Scientist: The target is a beta-lactamase domain protein from Thermomicrobia, and the binder is a 64-residue minibinder.

Target sequence: MRLTVLGGAAASPNPGQGCSSYLVESDGVRVLLDCGSDTFSTLRSVTDFRAIETILISHVHSDHTLDLVPYRYGLKYAPGGPSRPIPLWMPPGGEDFLHGLAAAFSTNADEVRSFFDVFAVREYDPQRPAEIGPFAIRFHRTKHFIPCWAMRLEMDGRSLVYLADTGPDQALVDFSRDADLLICEGTHINPPPEPAGHLTARQAGEIAAAAGARKLLLTHLWAELGFDRYRQEAESVFSPVVIAEPKLVIEV

Starting binder: MSGMSPERREALRRFLYARAVFLQMEIQAMVDMGYDLDHPPVRRLREDLEDVIEALRELAREMR

Predicted structure:
Amino acid sequence: MRLTVLGGAAASPNPGQGCSSYLVESDGVRVLLDCGSDTFSTLRSVTDFRAIETILISHVHSDHTLDLVPYRYGLKYAPGGPSRPIPLWMPPGGEDFLHGLAAAFSTNADEVRSFFDVFAVREYDPQRPAEIGPFAIRFHRTKHFIPCWAMRLEMDGRSLVYLADTGPDQALVDFSRDADLLICEGTHINPPPEPAGHLTARQAGEIAAAAGARKLLLTHLWAELGFDRYRQEAESVFSPVVIAEPKLVIEV
Amino acid sequence: MSGMSPERREALRRFLYARAVFLQMEIQAMVDMGYDLDHPPVRRLREDLEDVIEALRELAREMR
Repeated sequence: MRLTVLGGAAASPNPGQGCSSYLVESDGVRVLLDCGSDTFSTLRSVTDFRAIETILISHVHSDHTLDLVPYRYGLKYAPGGPSRPIPLWMPPGGEDFLHGLAAAFSTNADEVRSFFDVFAVREYDPQRPAEIGPFAIRFHRTKHFIPCWAMRLEMDGRSLVYLADTGPDQALVDFSRDADLLICEGTHINPPPEPAGHLTARQAGEIAAAAGARKLLLTHLWAELGFDRYRQEAESVFSPVVIAEPKLVIEV
Repeated sequence: MSGMSPERREALRRFLYARAVFLQMEIQAMVDMGYDLDHPPVRRLREDLEDVIEALRELAREMR
């Protein structure tokens, strides 16, 4: 299993880095986890954007979804001809979200209905395991300001866990148990007043340690707070820690 | 507004119902994080939900 980071910025892009998007590959099958702001151009630089087997969206915040719009335009208009509709798995409520997003860029009802027809859109059932090619997938609801779902991908005895956006939640330790790679946000340096919808970098390290993860990819970071400072906080309680950056490749 | 076609009325009902479900999920997400029901953003969501439910009730009354 190979992970390529397409972006690891927080709610808004960092200089030269888009928001949340991660490419998972095995045996020629490509799964895209989130499609955040400023990540589509990075995806095009590392793989064929027409060859994505499925796109999985954790939740409908813009820093996880906004580049579905340029993706749609790429699939519809870019030279090289049309492709088959790409499976797009939205969280519960995501079809209505896409309808609203399409309406913002459309001038009539026919255009709204066809805006995202380049995708084969469905909503996943987070209470049921799923399969995409060789990947077995489980979901876990996180502690966030809107409904949000962590994802666990398993293949051939290897595991990758993407926690998406979450505040502190002890259940994340069990969901992340023995992960070969844990992708965990560390938005804050210092804990905000409770209740929190995001983690500190130290809390991300604590989850990785308690879960027995083999590696932590720390993501969802503000460049202004200093990547070395984020690393130092997580490394105080867990090693090895890797900071998300565009085009970073991790073998899982 | 009387005179709405059956197709338009059903489309509106589906929209309002989906909005109500999503509002309930948002309220629950905030409560699960530990916010009180009286926290201003949560209270706003609850008021929006009440408005959507009332709109659904009005739509049902017009069906007779």

Where does the binder sit?

Colleague: Its first helix and the following loop lie against a site made mostly of target loops, including V60, K143 to P147, and P195, with D96 on a target helix. All the structures and outcomes here are computed predictions, with no binding measurements behind them. Each mutant is compared with the parent, meaning the best design so far.

Scientist: Does M33→Y undermine what the parent already does well?

Colleague: Yes, it is predicted to. M33, on the first helix, rests against the target's K143, H144 and F145, whereas the mutant cannot be placed reliably. A flexible methionine may fit this loop better than a rigid ring.

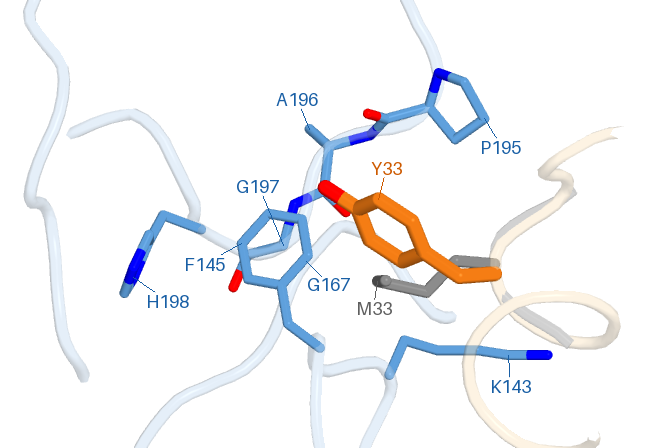
M33→Y near target K143, F145 and P195, with the old side chain gray, the new one orange and target residues blue. Throughout, dashed lines are the polar contacts of just the one model drawn; the text follows the consensus of the predictions, so the two can differ.

Scientist: How would M30→Y change engagement with the target?

Colleague: Predicted engagement stays about the same. Both side chains lean on target F145, so the ring seems to offer little that methionine doesn't. The parent keeps M30.

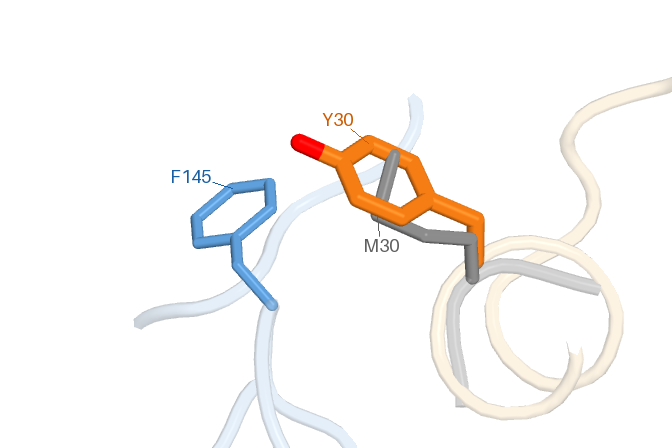
M30→Y beside target F145.

Scientist: Does Y35→I weaken or strengthen the grip?

Colleague: It weakens the predicted grip. From the binder's loop, Y35 touches target F145 and P195 and hydrogen-bonds to the P195 backbone. The mutant has no dependable placement, perhaps because isoleucine lacks the ring's reach and flat surface.

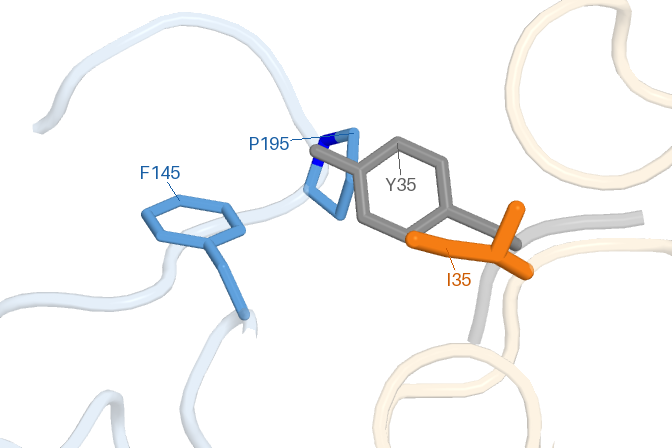
Y35→I beside target F145 and P195.

Scientist: Do E26→V and M33→Y together bring stronger binding?

Colleague: No, predicted binding weakens. In the parent, E26 lies against target I146 and M33 against the same loop, but this mutant's position is uncertain. M33→Y already hurts alone, and valine doesn't rescue it.

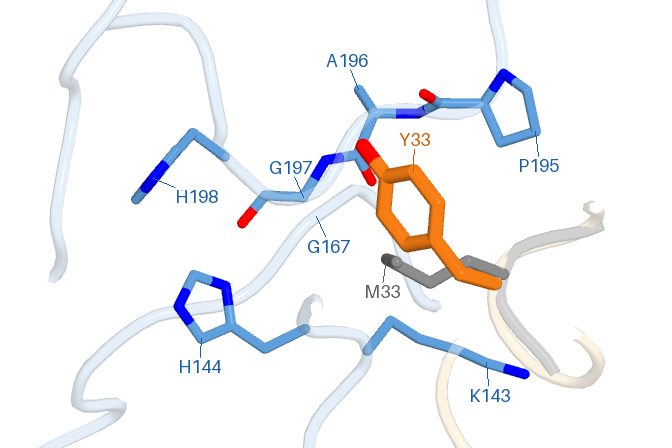
M33→Y near target K143, H144 and P195.

Scientist: Say we put in F22→N and Y35→R. Gain, loss or no real change?

Colleague: A predicted loss, with no settled pose. The binder gives up the rings that meet target V60, F145 and P195. Polar replacements probably suit those nonpolar surfaces poorly, though the two effects can't be separated.

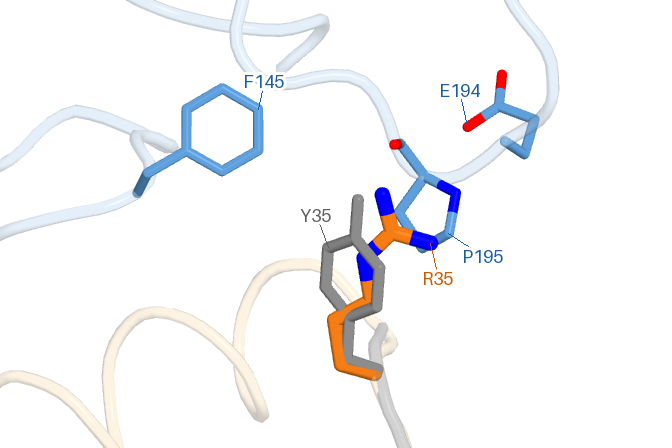
Y35→R near target F145, E194 and P195.

Scientist: Does R14→Y undermine the parent's strengths?

Colleague: No, it builds on them, with a large predicted gain, and becomes the parent. R14, earlier in the first helix, has no lasting contact. Tyrosine nestles against target H99, A109 and V112 and hydrogen-bonds to R113. A neutral ring with a polar tip plausibly suits this patch better than a positive charge near the target's arginine.

The binder also shifts. Its E10, A11 and F15 now reach target A109, N108 and A103, respectively, while E26 leaves target I146 and D32 loses its backbone hydrogen bond to target K143.

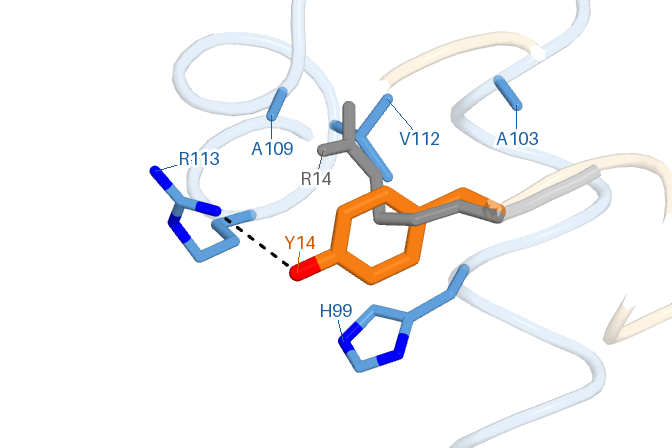
R14→Y among target H99, A109, V112 and R113.

Scientist: How would F22→H with Y35→H change engagement?

Colleague: It weakens sharply in the prediction, leaving no trustworthy pose. The parent's F22 covers target V60 and I146, and its Y35 meets target F145 and P195. Histidine is aromatic but smaller and more polar, so simply having rings at these positions appears insufficient.

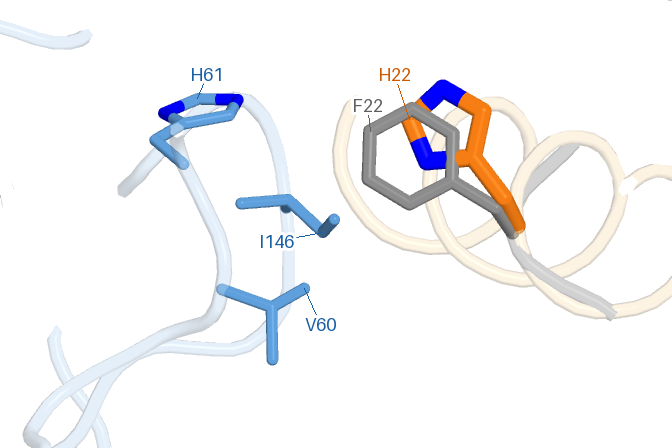
F22→H near target V60, H61 and I146.

Scientist: Do A11→M and Q28→E loosen or tighten the grip?

Colleague: They tighten the modelled grip, and both carry forward. Alanine touches target N108, while the longer methionine also reaches T107 and V112. Q28 has no stable partner, and E28 just grazes target R141, whose charge may attract it. Binder F15 also picks up target A104, and binder M25 target G93. Neither edit can take sole credit.

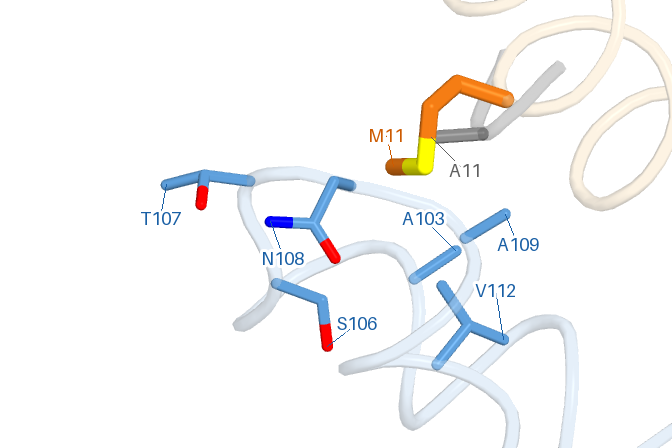
A11→M near target T107, N108 and V112.

Scientist: Do E10→M and Y35→L give stronger binding than the parent?

Colleague: No, binding is expected to weaken. Position 10 still touches target A109 but loses its salt bridge to R113. Position 35 still touches target P195 but loses the hydrogen bond. Either change could matter, and new contacts from binder E7 to target N108 and A109 don't compensate.

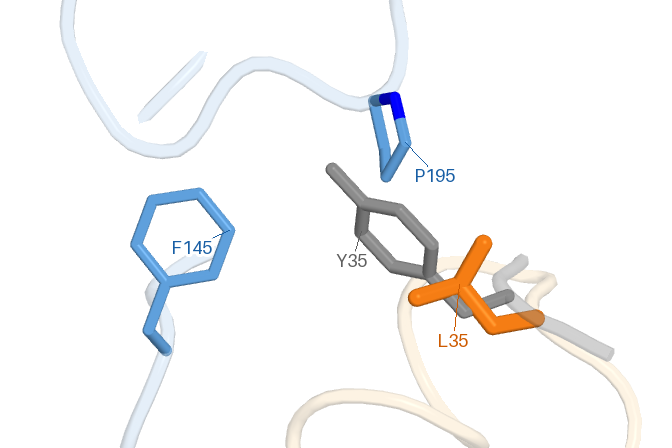
Y35→L beside target F145 and P195.

Scientist: Suppose we make M11→I and A29→G. Gain, loss or neither?

Colleague: A computed gain, making this the parent. Isoleucine keeps target T107 and N108 but drops V112. A29 sits against target F145, I146 and P147, whereas glycine only brushes that loop. Binder V21 gains target G93 and binder M25 gains target V60, although Y35 loses its hydrogen bond. Removing the methyl group might let the helix settle differently, but the contacts don't clearly explain the gain.

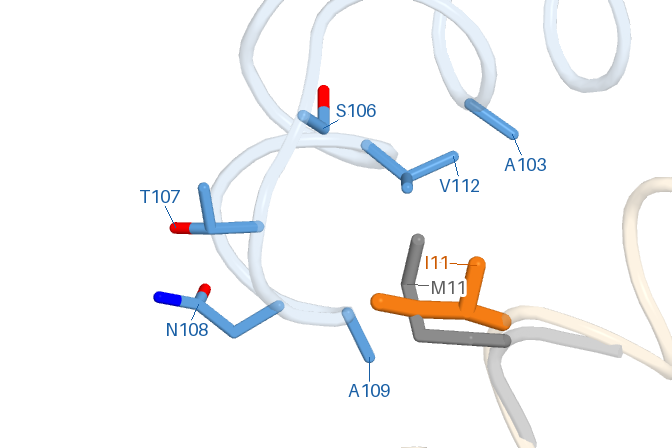
M11→I near target T107, N108 and V112.

Scientist: Do Y14→D and E26→K undermine what the parent does well?

Colleague: Yes, severely, by prediction. Y14's packing and its hydrogen bond to target R113 give way to faint contacts with target G100, A103 and V112, and binder I11 loses target T107. Lysine lies on target I146 as glutamate does. That points toward aspartate being too short and polar, although the charge reversal at 26 could contribute.

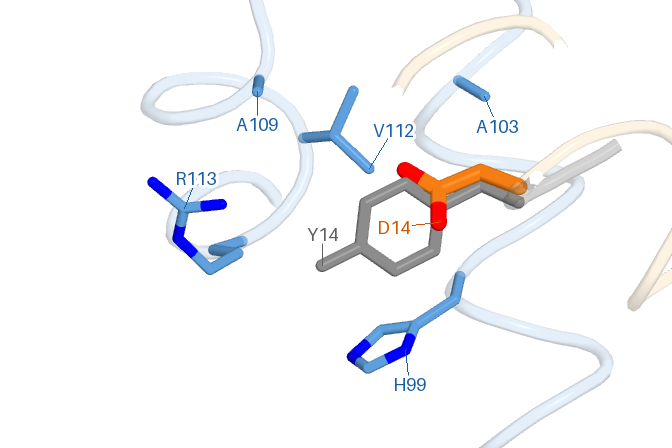
Y14→D among target H99, A103, V112 and R113.

Scientist: What would A18→N with M33→E do to engagement?

Colleague: Modelled engagement falls greatly, and the pose becomes uncertain. A18 skims target D96, F97 and G100, so asparagine may crowd them. M33 now lies between the target's K143 to F145 and P195 to G197 stretches, where burying a charge could be costly.

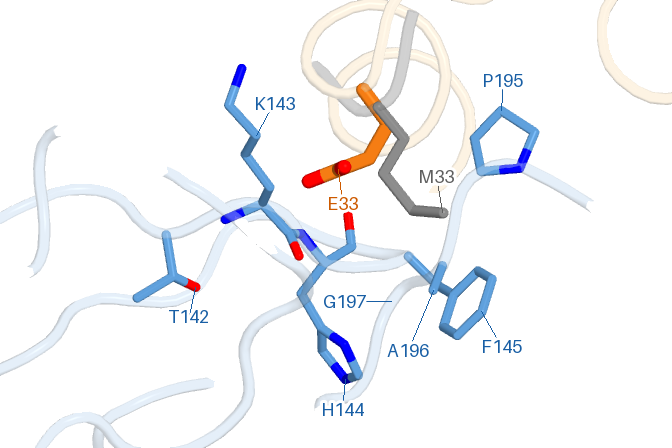
M33→E among target K143, H144, F145 and P195.

Scientist: On this parent, does M33→Y weaken or strengthen the grip?

Colleague: It again weakens the predicted grip. This time tyrosine has a defined position, hydrogen-bonding to the backbones of target K143, A196 and G197. However, it loses methionine's packing against F145 and G197, and binder I11 leaves target T107. The added hydrogen bonds apparently don't repay the altered fit.

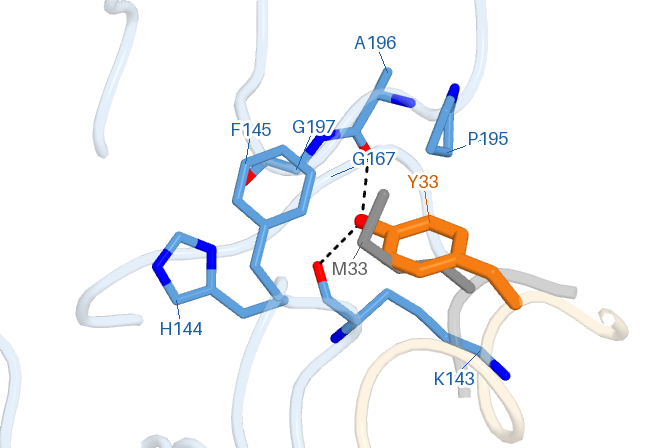
M33→Y among target K143, F145, A196 and G197.

Scientist: Does pairing D32→Y with M33→E produce stronger binding?

Colleague: No, computed binding is much weaker, with no reliable placement. Tyrosine cannot keep D32's salt bridge to target R141, and glutamate again puts a charge where methionine fits between loops. Both are plausible costs.

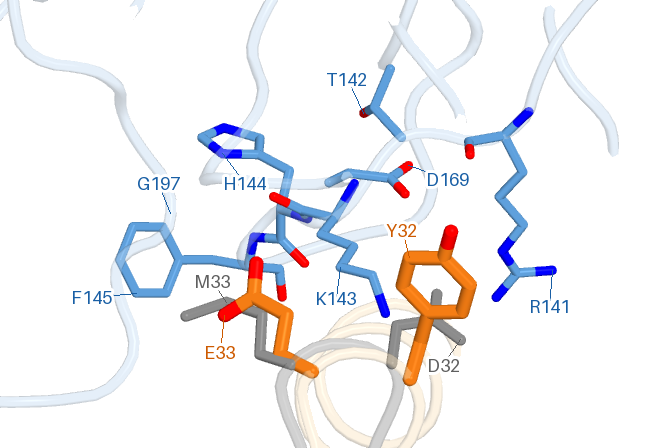
D32→Y and M33→E near target R141, K143 and F145.

Scientist: Say we introduce E7→D. Gain, loss or no real change?

Colleague: No real change is predicted, so the parent stays. Early in the first helix, glutamate only grazes target N108. Aspartate keeps the charge and lightly touches target N108 and A109.

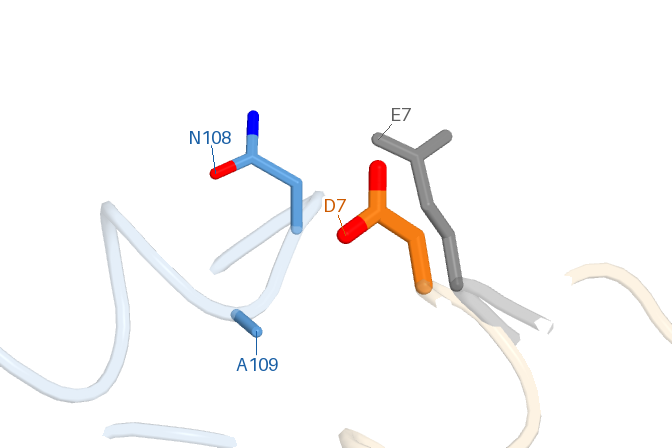
E7→D beside target N108 and A109.

Scientist: Does E7→D combined with Y17→K undermine the parent?

Colleague: No, it improves predicted binding, and both edits are kept. D7 now rests on target N108 and hydrogen-bonds to the A109 backbone. Y17 touches target D96, while lysine has no consistent partner. Binder I11 also loses target T107, and binder Y14 loses target A109. Since E7→D alone changes little, Y17→K seems to matter, by itself or in combination, though its own contacts don't show why.

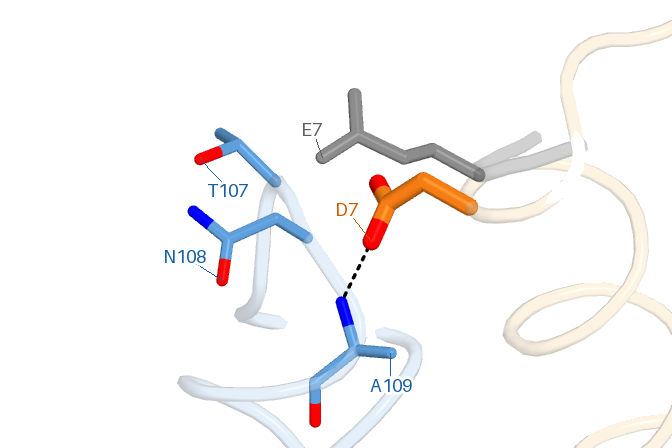
E7→D near target T107, N108 and A109.

Scientist: How would G29→L and Y35→V change engagement?

Colleague: They weaken predicted engagement greatly, and no clear pose emerges. G29 lies close to target H144 through P147, where leucine may not fit. Valine may also fall short of target P195, which Y35 touches.

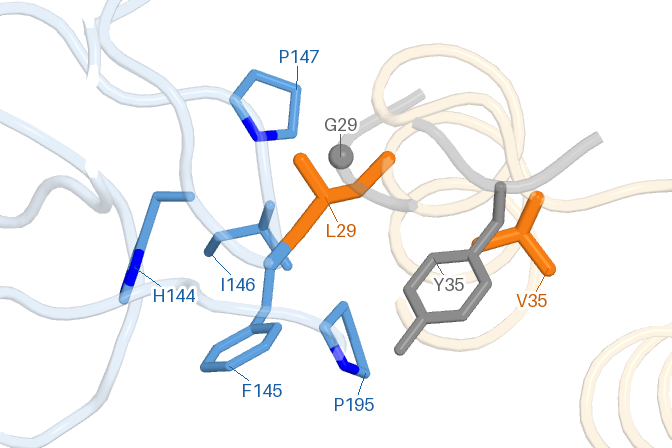
G29→L and Y35→V near target H144, F145, I146, P147 and P195.

Scientist: Which design comes out best overall?

Colleague: The one carrying E7→D, A11→I, R14→Y, Y17→K, Q28→E and A29→G. It is predicted to bind far better than the start, with a confidently modelled interface.

Final binder: MSGMSPDRREILRYFLKARAVFLQMEIEGMVDMGYDLDHPPVRRLREDLEDVIEALRELAREMR

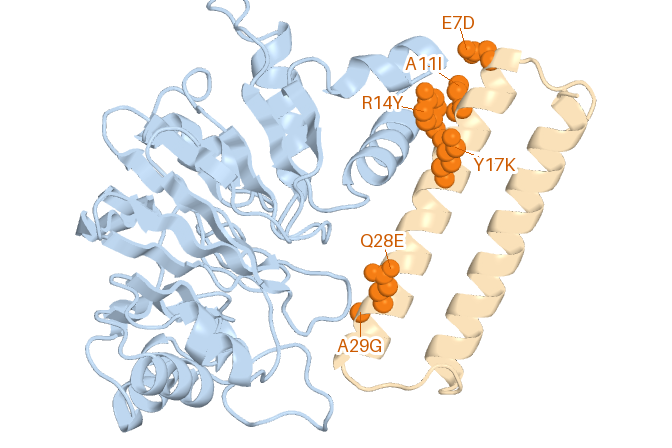
The final complex, with the target pale blue, the binder pale orange and side chains that differ from the start as orange spheres.

Scientist: So what does this target want from a binder?

Colleague: The predictions favor a helix with a largely nonpolar contact face and acidic residues toward its ends. The clearest gain is tyrosine at binder position 14, lying against target H99 and V112 and hydrogen-bonding to R113. Nearby, binder I11 meets target N108 and binder F15 covers target A103 and A104. In the middle, binder F22 and M25 cover target V60 and I146. Farther along, a flexible methionine at 33 fits between target loops, and tyrosine at 35 reaches target P195.

Among the binder's acids, D7 meets the target's A109 backbone, E10 pairs with target R113, and E28 and D32 pair with target R141. Support for these, and for glycine at 29 and lysine at 17, comes from paired edits and is less certain.

The predictions argue against tyrosine at 33 or isoleucine at 35, and every other mutant replacing Y35 also fares worse. Paired edits further suggest avoiding an acid at 14 or 33, polar replacements at 22, and larger side chains at 18 or 29.